# Reading the interface of a minibinder, mutation by mutation

The target is an HPt domain-containing protein from Microvirgula.

Target sequence: MPGMKDLLFSPVLPLSRAAIPVLFLQVFEQTMRDDMRSLQTAIRLGSRLAILHHAHRMKGVLAIVESAPGVRLCTAIERLAEERRHPARMAALADALECCLFSTWEGRE

Starting binder sequence: MSAELRRRFEMLKQFAEELKEVAKKRKLTRLQIALLGVIRYFLKTHFPTDDPAVRRELDEVDREIREELRKQ

Computed backbone of the complex, before any changes:
Amino acid sequence: MPGMKDLLFSPVLPLSRAAIPVLFLQVFEQTMRDDMRSLQTAIRLGSRLAILHHAHRMKGVLAIVESAPGVRLCTAIERLAEERRHPARMAALADALECCLFSTWEGRE
Amino acid sequence: MSAELRRRFEMLKQFAEELKEVAKKRKLTRLQIALLGVIRYFLKTHFPTDDPAVRRELDEVDREIREELRKQ
């Protein structure tokens, strides 16, 4: 899971206990996946205020962990939602954000 | 607060406590400081509650993390 681990623990966190980084990563990932589902649902329903709320909340976390691509995608989604058009573009940007955060490690295991 | 949110809160609190224990022995790294910041942000934005007792639990953990960050 290079996307999420690259955001948090690159290079490897020096906490010395393997379970600690895994447990935090699990909570972080679960929380961000809930946000992603909520954002995608808000886009499908066309709920402008919900889109802005979820994108802004995700952007705050991504800024703290210094994910420039994540912040840019959230910002772009916010701008499109403010313009009250572009549901297909917002959906595409949300899909890109999902890939950015949760890409699967194919064939490398 | 739902059972899942209670679980996440307790895990975030435990991780923050472990970082505070590390801080007693050495300065935290920049990444460790960022992780404390993420915990604070989650506590403010992902744990909605109408229960004042739960709000006090969340605020107390946030206050303790803020104090640790001030020492860094």
């Amino acid at each position: 899971m290079p996307g999420m681990k690259d955001l948090l623990f690159s290079p490897v966190l020096p906490l010395s206990r393997a379970a600690i980084p895994v447990l935090f990563l699990q909570v972080f990932e679960q929380t961000m996946r809930d946000d992603m589902r909520s954002l995608q649902t808000a886009i499908r329903l066309g709920s402008r205020l919900a889109i802005l709320h979820h994108a802004h909340r995700m952007k705050g976390v991504l800024a703290i962990v210094e994910s420039a691509p994540g912040v840019r995608l959230c910002t772009a989604i916010e701008r499109l939602a403010e313009e009250r058009r572009h549901p297909a573009r917002m959906a595409a940007l949300a899909d890109a954000l999902e890939c950015c955060l949760f890409s699967t490690w194919e064939g490398r295991e | 607060m739902s059972a899942e949110l209670r679980r996440r809160f307790e895990m975030l609190k435990q991780f923050a406590e472990e970082l505070k224990e590390v801080a007693k022995k050495r300065k935290l790294t920049r990444l460790q400081i960022a992780l404390l910041g993420v915990i604070r942000y989650f506590l403010k934005t992902h744990f909605p509650t109408d229960d004042p007792a739960v709000r006090r639990e969340l605020d107390e953990v946030d206050r303790e993390i803020r104090e640790e960050l001030r020492k860094q």

Every structure and outcome here comes from computational prediction, and none has been measured in an experiment.

## 1. Q32L

Q32, on the binder's second helix, rests against the target's L15. What happens if Q32L gives that leucine another leucine for a neighbor?

The mutation is predicted to be severely damaging, and the starting design stays. The variant cannot be placed on the target with confidence, so there are no new contacts to interpret. One possibility is that this position needs a polar side chain despite its greasy neighbor.

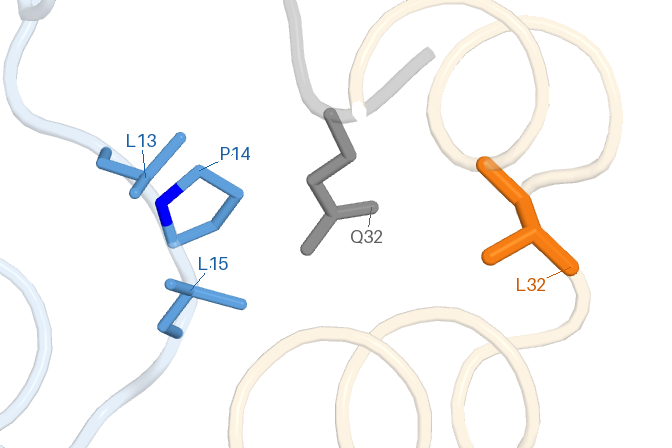
Q32L laid onto the earlier design's pose near target L13, P14 and L15, with the old side chain in gray, the new one in orange and target residues in blue. Each close-up shows one of several predicted models, with close polar atoms joined by dashes; the text goes by what most predictions agree on, which may be fewer bonds.

## 2. E4T

On the binder's first helix, E4 only grazes the target's Q30. Does E4T make any difference?

It is predicted to be damaging and is set aside. Threonine makes no lasting contact with the target, but the loss of so faint a touch explains little. The cost may lie within the binder, since threonine suits a helix less well than glutamate does.

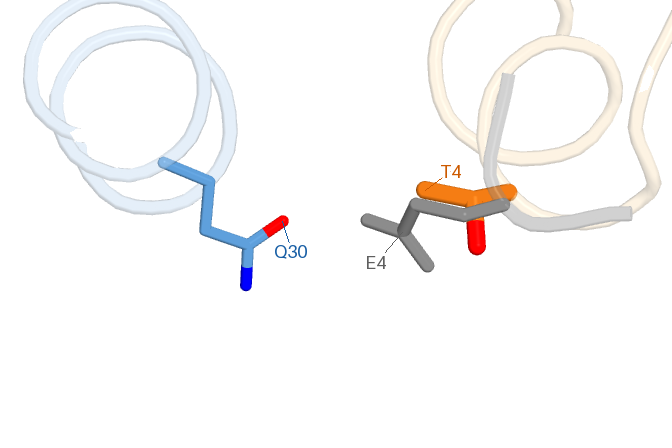
E4T beside the target's Q30.

## 3. L35V and R66E

The binder's L35, on helix 2, lies against target L13 and F24, while its R66, on helix 3, has no settled partner on the target. How do L35V and R66E fare together?

The pair is predicted to be advantageous, and both mutations are carried forward. V35 keeps the contact with target F24 and gives up L13, while E66 stays out of the interface. A shorter side chain might fit better beside F24, or the charge reversal might suit the binder's surface, but this step cannot separate the two.

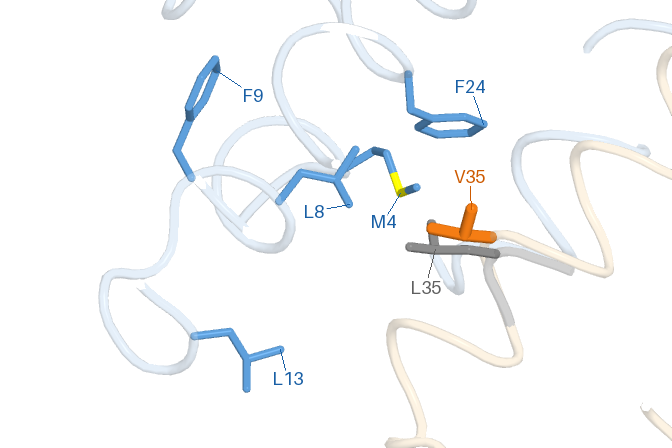
L35V with the target's M4, L8, F9, L13 and F24.

## 4. F42S

From binder helix 2, F42 nestles among the target's F28, T31, M32 and V61. What does F42S do to this arrangement?

The prediction is heavy damage, and phenylalanine stays. No reliable bound arrangement emerges for the variant. A small, polar serine would probably leave this largely hydrophobic pocket unfilled.

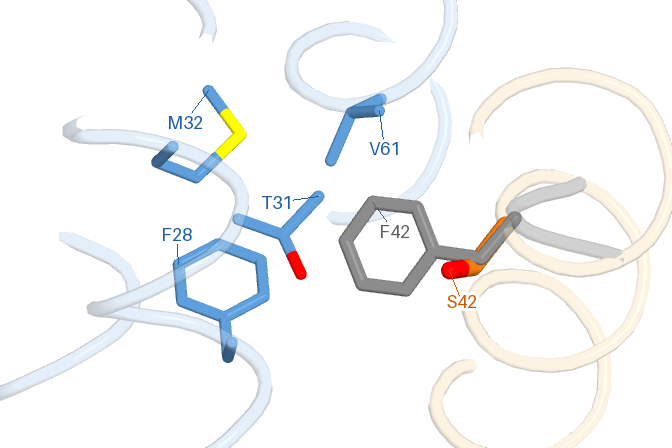
F42S laid onto the earlier design's pose, with target F28, T31, M32 and V61.

## 5. G37K

G37, in the middle of binder helix 2, just brushes the target's I64. What follows when G37K puts a long, charged side chain there?

This step is predicted to be advantageous, so K37 joins the best design so far. The lysine lies against target I64, and elsewhere the binder's F15 picks up target L23. Lysine carries its charge at the end of a hydrocarbon stalk, which can cover a hydrophobic neighbor. Replacing a flexible glycine may also steady the helix.

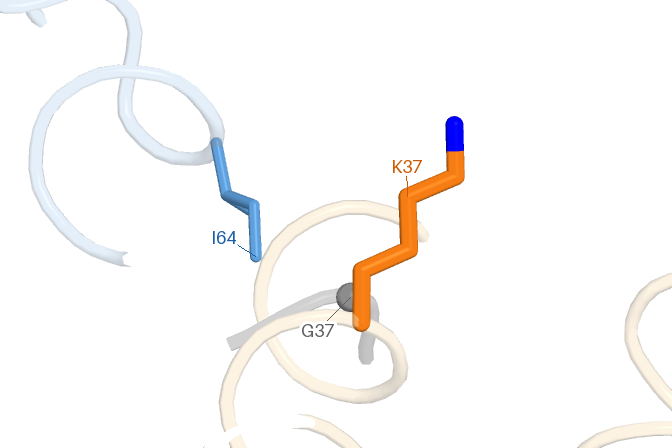
G37K beside the target's I64.

## 6. F42L

Consider the binder's F42 again, in its pocket of target F28, T31, M32 and V61. F42L keeps the position hydrophobic but removes the ring. Which property counts?

Leucine is predicted to be severely damaging and is not kept. It only skims target T31 and V61, and the binder's K37 loses its hold on target I64. Taken with the serine result, this suggests that the pocket needs the bulk and reach of the ring as well as its greasiness.

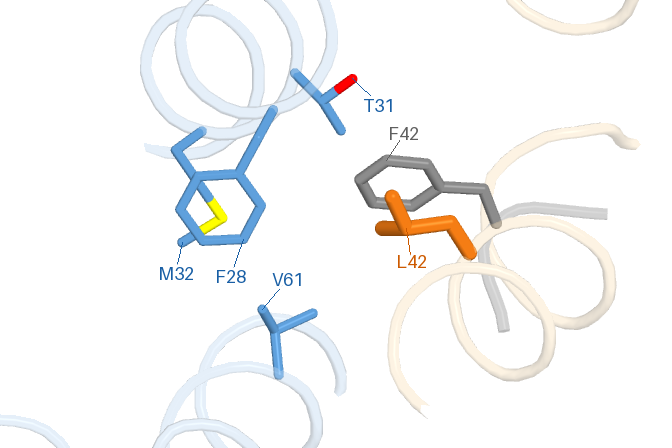
F42L among the target's F28, T31, M32 and V61.

## 7. L12V

L12, on binder helix 1, leans on the target's F24 and V27. How does the design respond when L12V shortens it by one carbon?

Small as it is, the mutation is predicted to be highly damaging, and L12 remains. Valine hardly reaches target V27 and misses F24, while the binder's F42 loses target M32. The shorter, β-branched side chain probably changes how the helices settle, so the effect spreads to the neighboring pocket.

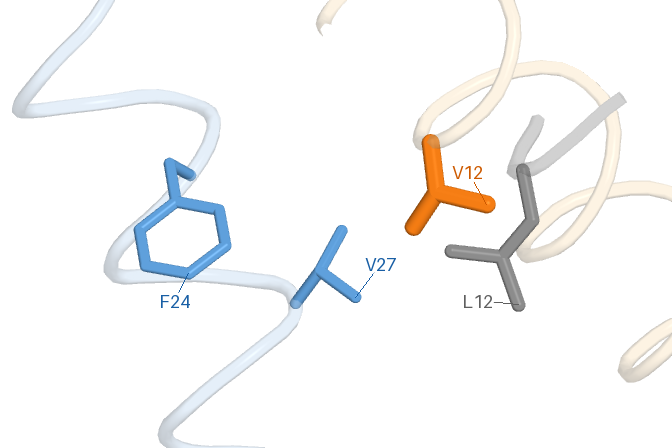
L12V with the target's F24 and V27.

## 8. L31A

In the best design so far, L31 sits near the start of helix 2 and touches the target's I20. What comes of trimming it with L31A?

Alanine is predicted to be tolerated, with no real change, so the design keeps L31. A31 has no persistent contact with the target, which suggests that the leucine's contact with this loop contributes little.

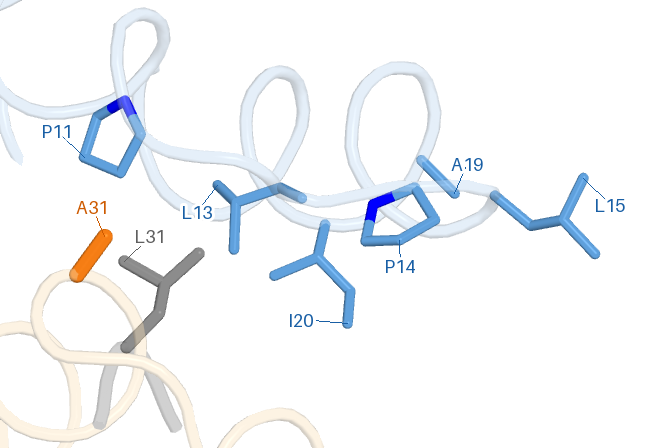
L31A with the target's P11, L13, P14, L15, A19 and I20.

## 9. Q32E

By this point, the binder's Q32 has no regular contact with the target. Does it matter if Q32E adds a negative charge while keeping the shape?

The predicted outcome is essentially unchanged: glutamate is tolerated but not adopted. E32 likewise finds no stable partner. This fits the idea that a polar residue suits the position, although leucine was tried in an earlier design and the comparison is imperfect.

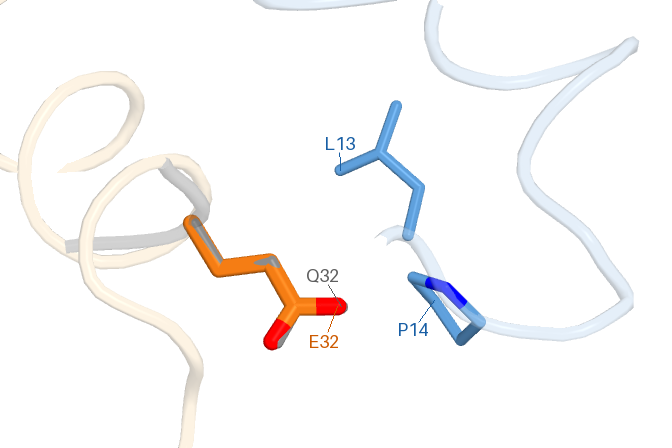
Q32E near target L13 and P14, with the old binder laid onto the new pose.

## 10. K37E

The binder's K37 lies along the target's I64. What is the effect of reversing its charge with K37E?

The reversal is predicted to be damaging, and lysine is retained. Glutamate makes only glancing contact with I64, much as glycine did. Its shorter stalk probably offers less hydrophobic surface and brings the charge closer to the isoleucine, though the sign of the charge could matter too.

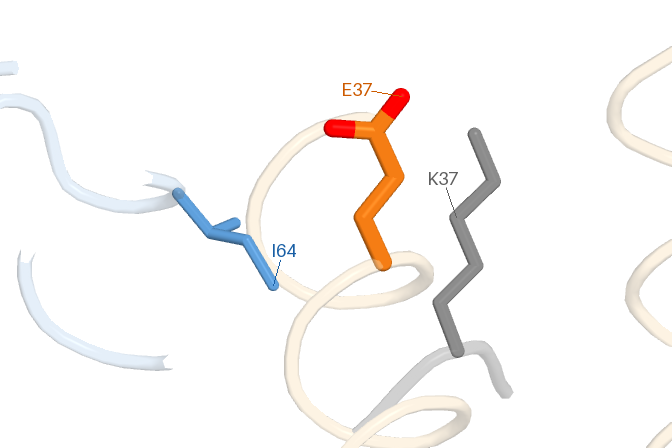
K37E beside the target's I64.

## 11. L31E and H46N

The binder's L31 touches target I20. Its H46, in the loop after helix 2, sits against target T31, D35 and R57 and hydrogen-bonds to D35. Where do L31E and H46N together leave the design?

They leave it about level: the pair is predicted to be tolerated, and neither mutation is carried forward. E31 lightly brushes target L15 and I20. N46 keeps the contact with target T31 and the hydrogen bond to D35, so its amide may preserve enough of what histidine supplies. Neither mutation is tested alone.

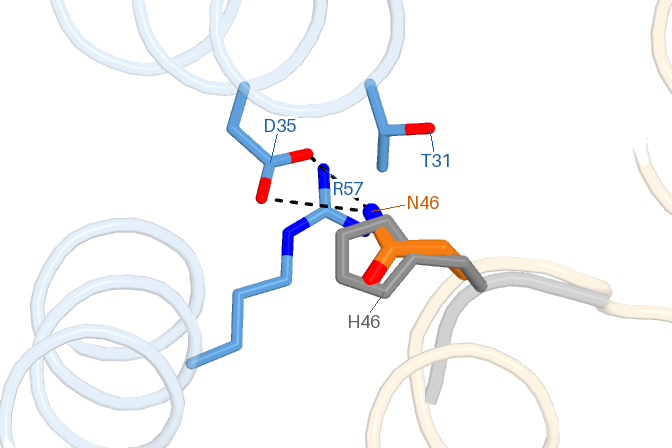
H46N with the target's T31, D35 and R57.

## 12. R8M

R8, on binder helix 1, stretches across target V27 and Q30 and forms a salt bridge with D34. R8M offers a long side chain without a charge. How does it compare?

Methionine is predicted to be severely damaging, so arginine stays. M8 holds on to target V27 alone, and the salt bridge is gone. The binder's L31 gains target L13, but its L12 comes away from F24 and V27, and its F42 from M32. The salt bridge plausibly helps position helix 1 so that the hydrophobic residues nearby can seat themselves.

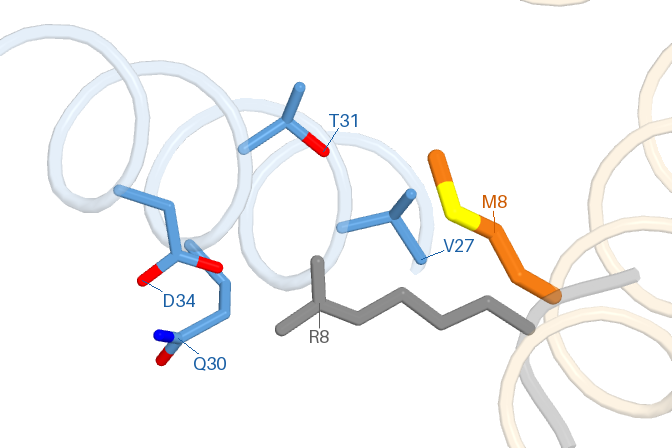
R8M with the target's V27, Q30, T31 and D34.

## 13. H46F

Return to the binder's H46, which contacts target T31 and R57 and hydrogen-bonds to D35. What if H46F supplies a ring that cannot make that bond?

Phenylalanine is predicted to be tolerated, with no clear gain or loss, and H46 is kept. F46 lies against target T31, D35 and R57 and also reaches V61, while the binder's T45 stops resting on R57. Added hydrophobic contact may make up for the missing hydrogen bond.

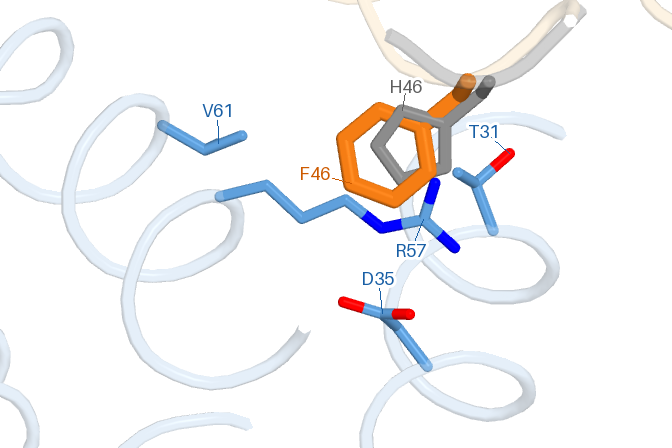
H46F with the target's T31, D35, R57 and V61.

## 14. L31G

The binder's L31 still meets the target's I20. What happens when L31G removes the side chain altogether?

Little changes in the prediction: glycine is tolerated, though not taken up. G31 has only a faint contact with target L13. As with alanine, the interface appears not to depend on this side chain.

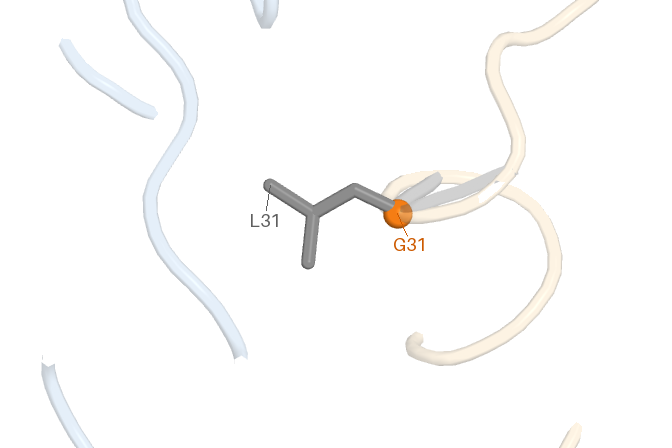
L31G with the old binder laid onto the new pose and no target residue near enough to be drawn.

## 15. L31F

Now take the binder's L31, beside target I20, in the opposite direction. What does the larger ring of L31F bring?

This too is predicted to be tolerated without improvement, and the best design so far stands. F31 settles against target L8 in place of I20. Partners shift from variant to variant while the outcome holds, which suggests an adaptable edge of the interface with no defined pocket.

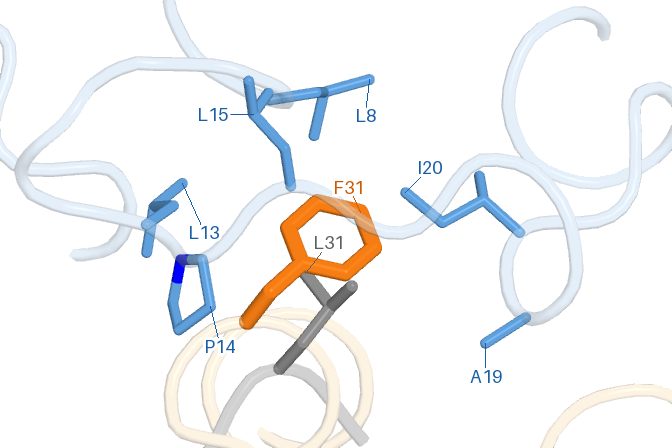
L31F with the target's L8, L13, P14, L15, A19 and I20.

## 16. F15A

F15, on binder helix 1, presses against the target's L23 and F24. What should we expect when F15A cuts the ring back to a methyl group?

The mutation is predicted to be advantageous and is kept. A15 touches target P21 and F24, and its neighbors find new partners: binder M11 meets target Q26, Q14 meets L23, and E18 meets P21. In exchange, binder L12 loses target F24 and K37 loses I64, so neither contact seems indispensable. The ring may have been propping helix 1 away from a surface that alanine lets it approach.

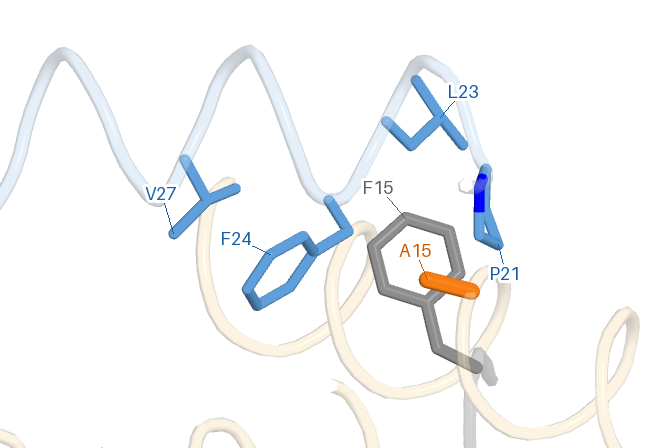
F15A with the target's P21, L23, F24 and V27.

## The resulting design and what the target wants

The best design overall carries F15A, L35V, G37K and R66E. Together they are predicted to be strongly advantageous over the start, and the interface is modelled with confidence.

Final binder sequence: MSAELRRRFEMLKQAAEELKEVAKKRKLTRLQIAVLKVIRYFLKTHFPTDDPAVRRELDEVDREIEEELRKQ

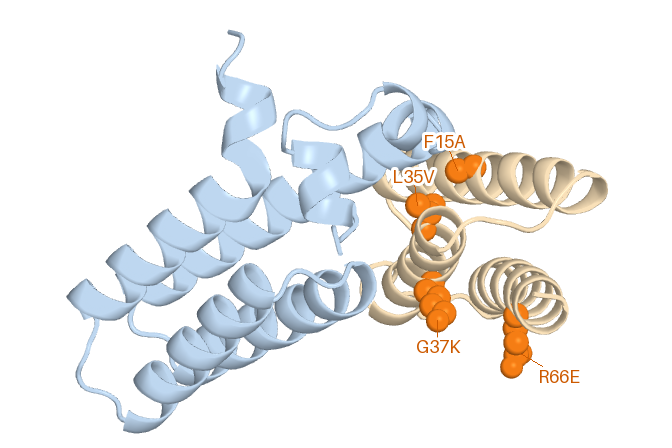
The whole final complex, with the target in pale blue, the binder in pale orange and the side chains that differ from the start as orange spheres.

The predictions favor a binder that covers the target's hydrophobic helical face, around F24, V27, F28, V61 and I64, and secures the rim with polar contacts. The clearest preferences on the binder are an aromatic ring at 42 for the pocket by target F28 and M32, a leucine's reach at 12 against target V27, and an arginine at 8 paired with target D34. Shrinking either hydrophobic residue or removing that charge carries a large predicted cost.

The final model also places binder V38, I39 and Y41 on the hydrophobic face, with hydrogen bonds from Y41 and T45 to target R57 and a salt bridge from R30 to target E66. No step tests these binder positions.

Elsewhere on the binder, the predictions favor a small side chain at 15 and lysine over glycine or glutamate at 37. V35 and E66 are supported only as a pair. Position 46 appears to accept either a hydrogen-bonding group or a hydrophobic ring, and position 31 accepts everything tried. Leucine at 32 and threonine at 4 are best avoided, even though the original residues make little contact with the target.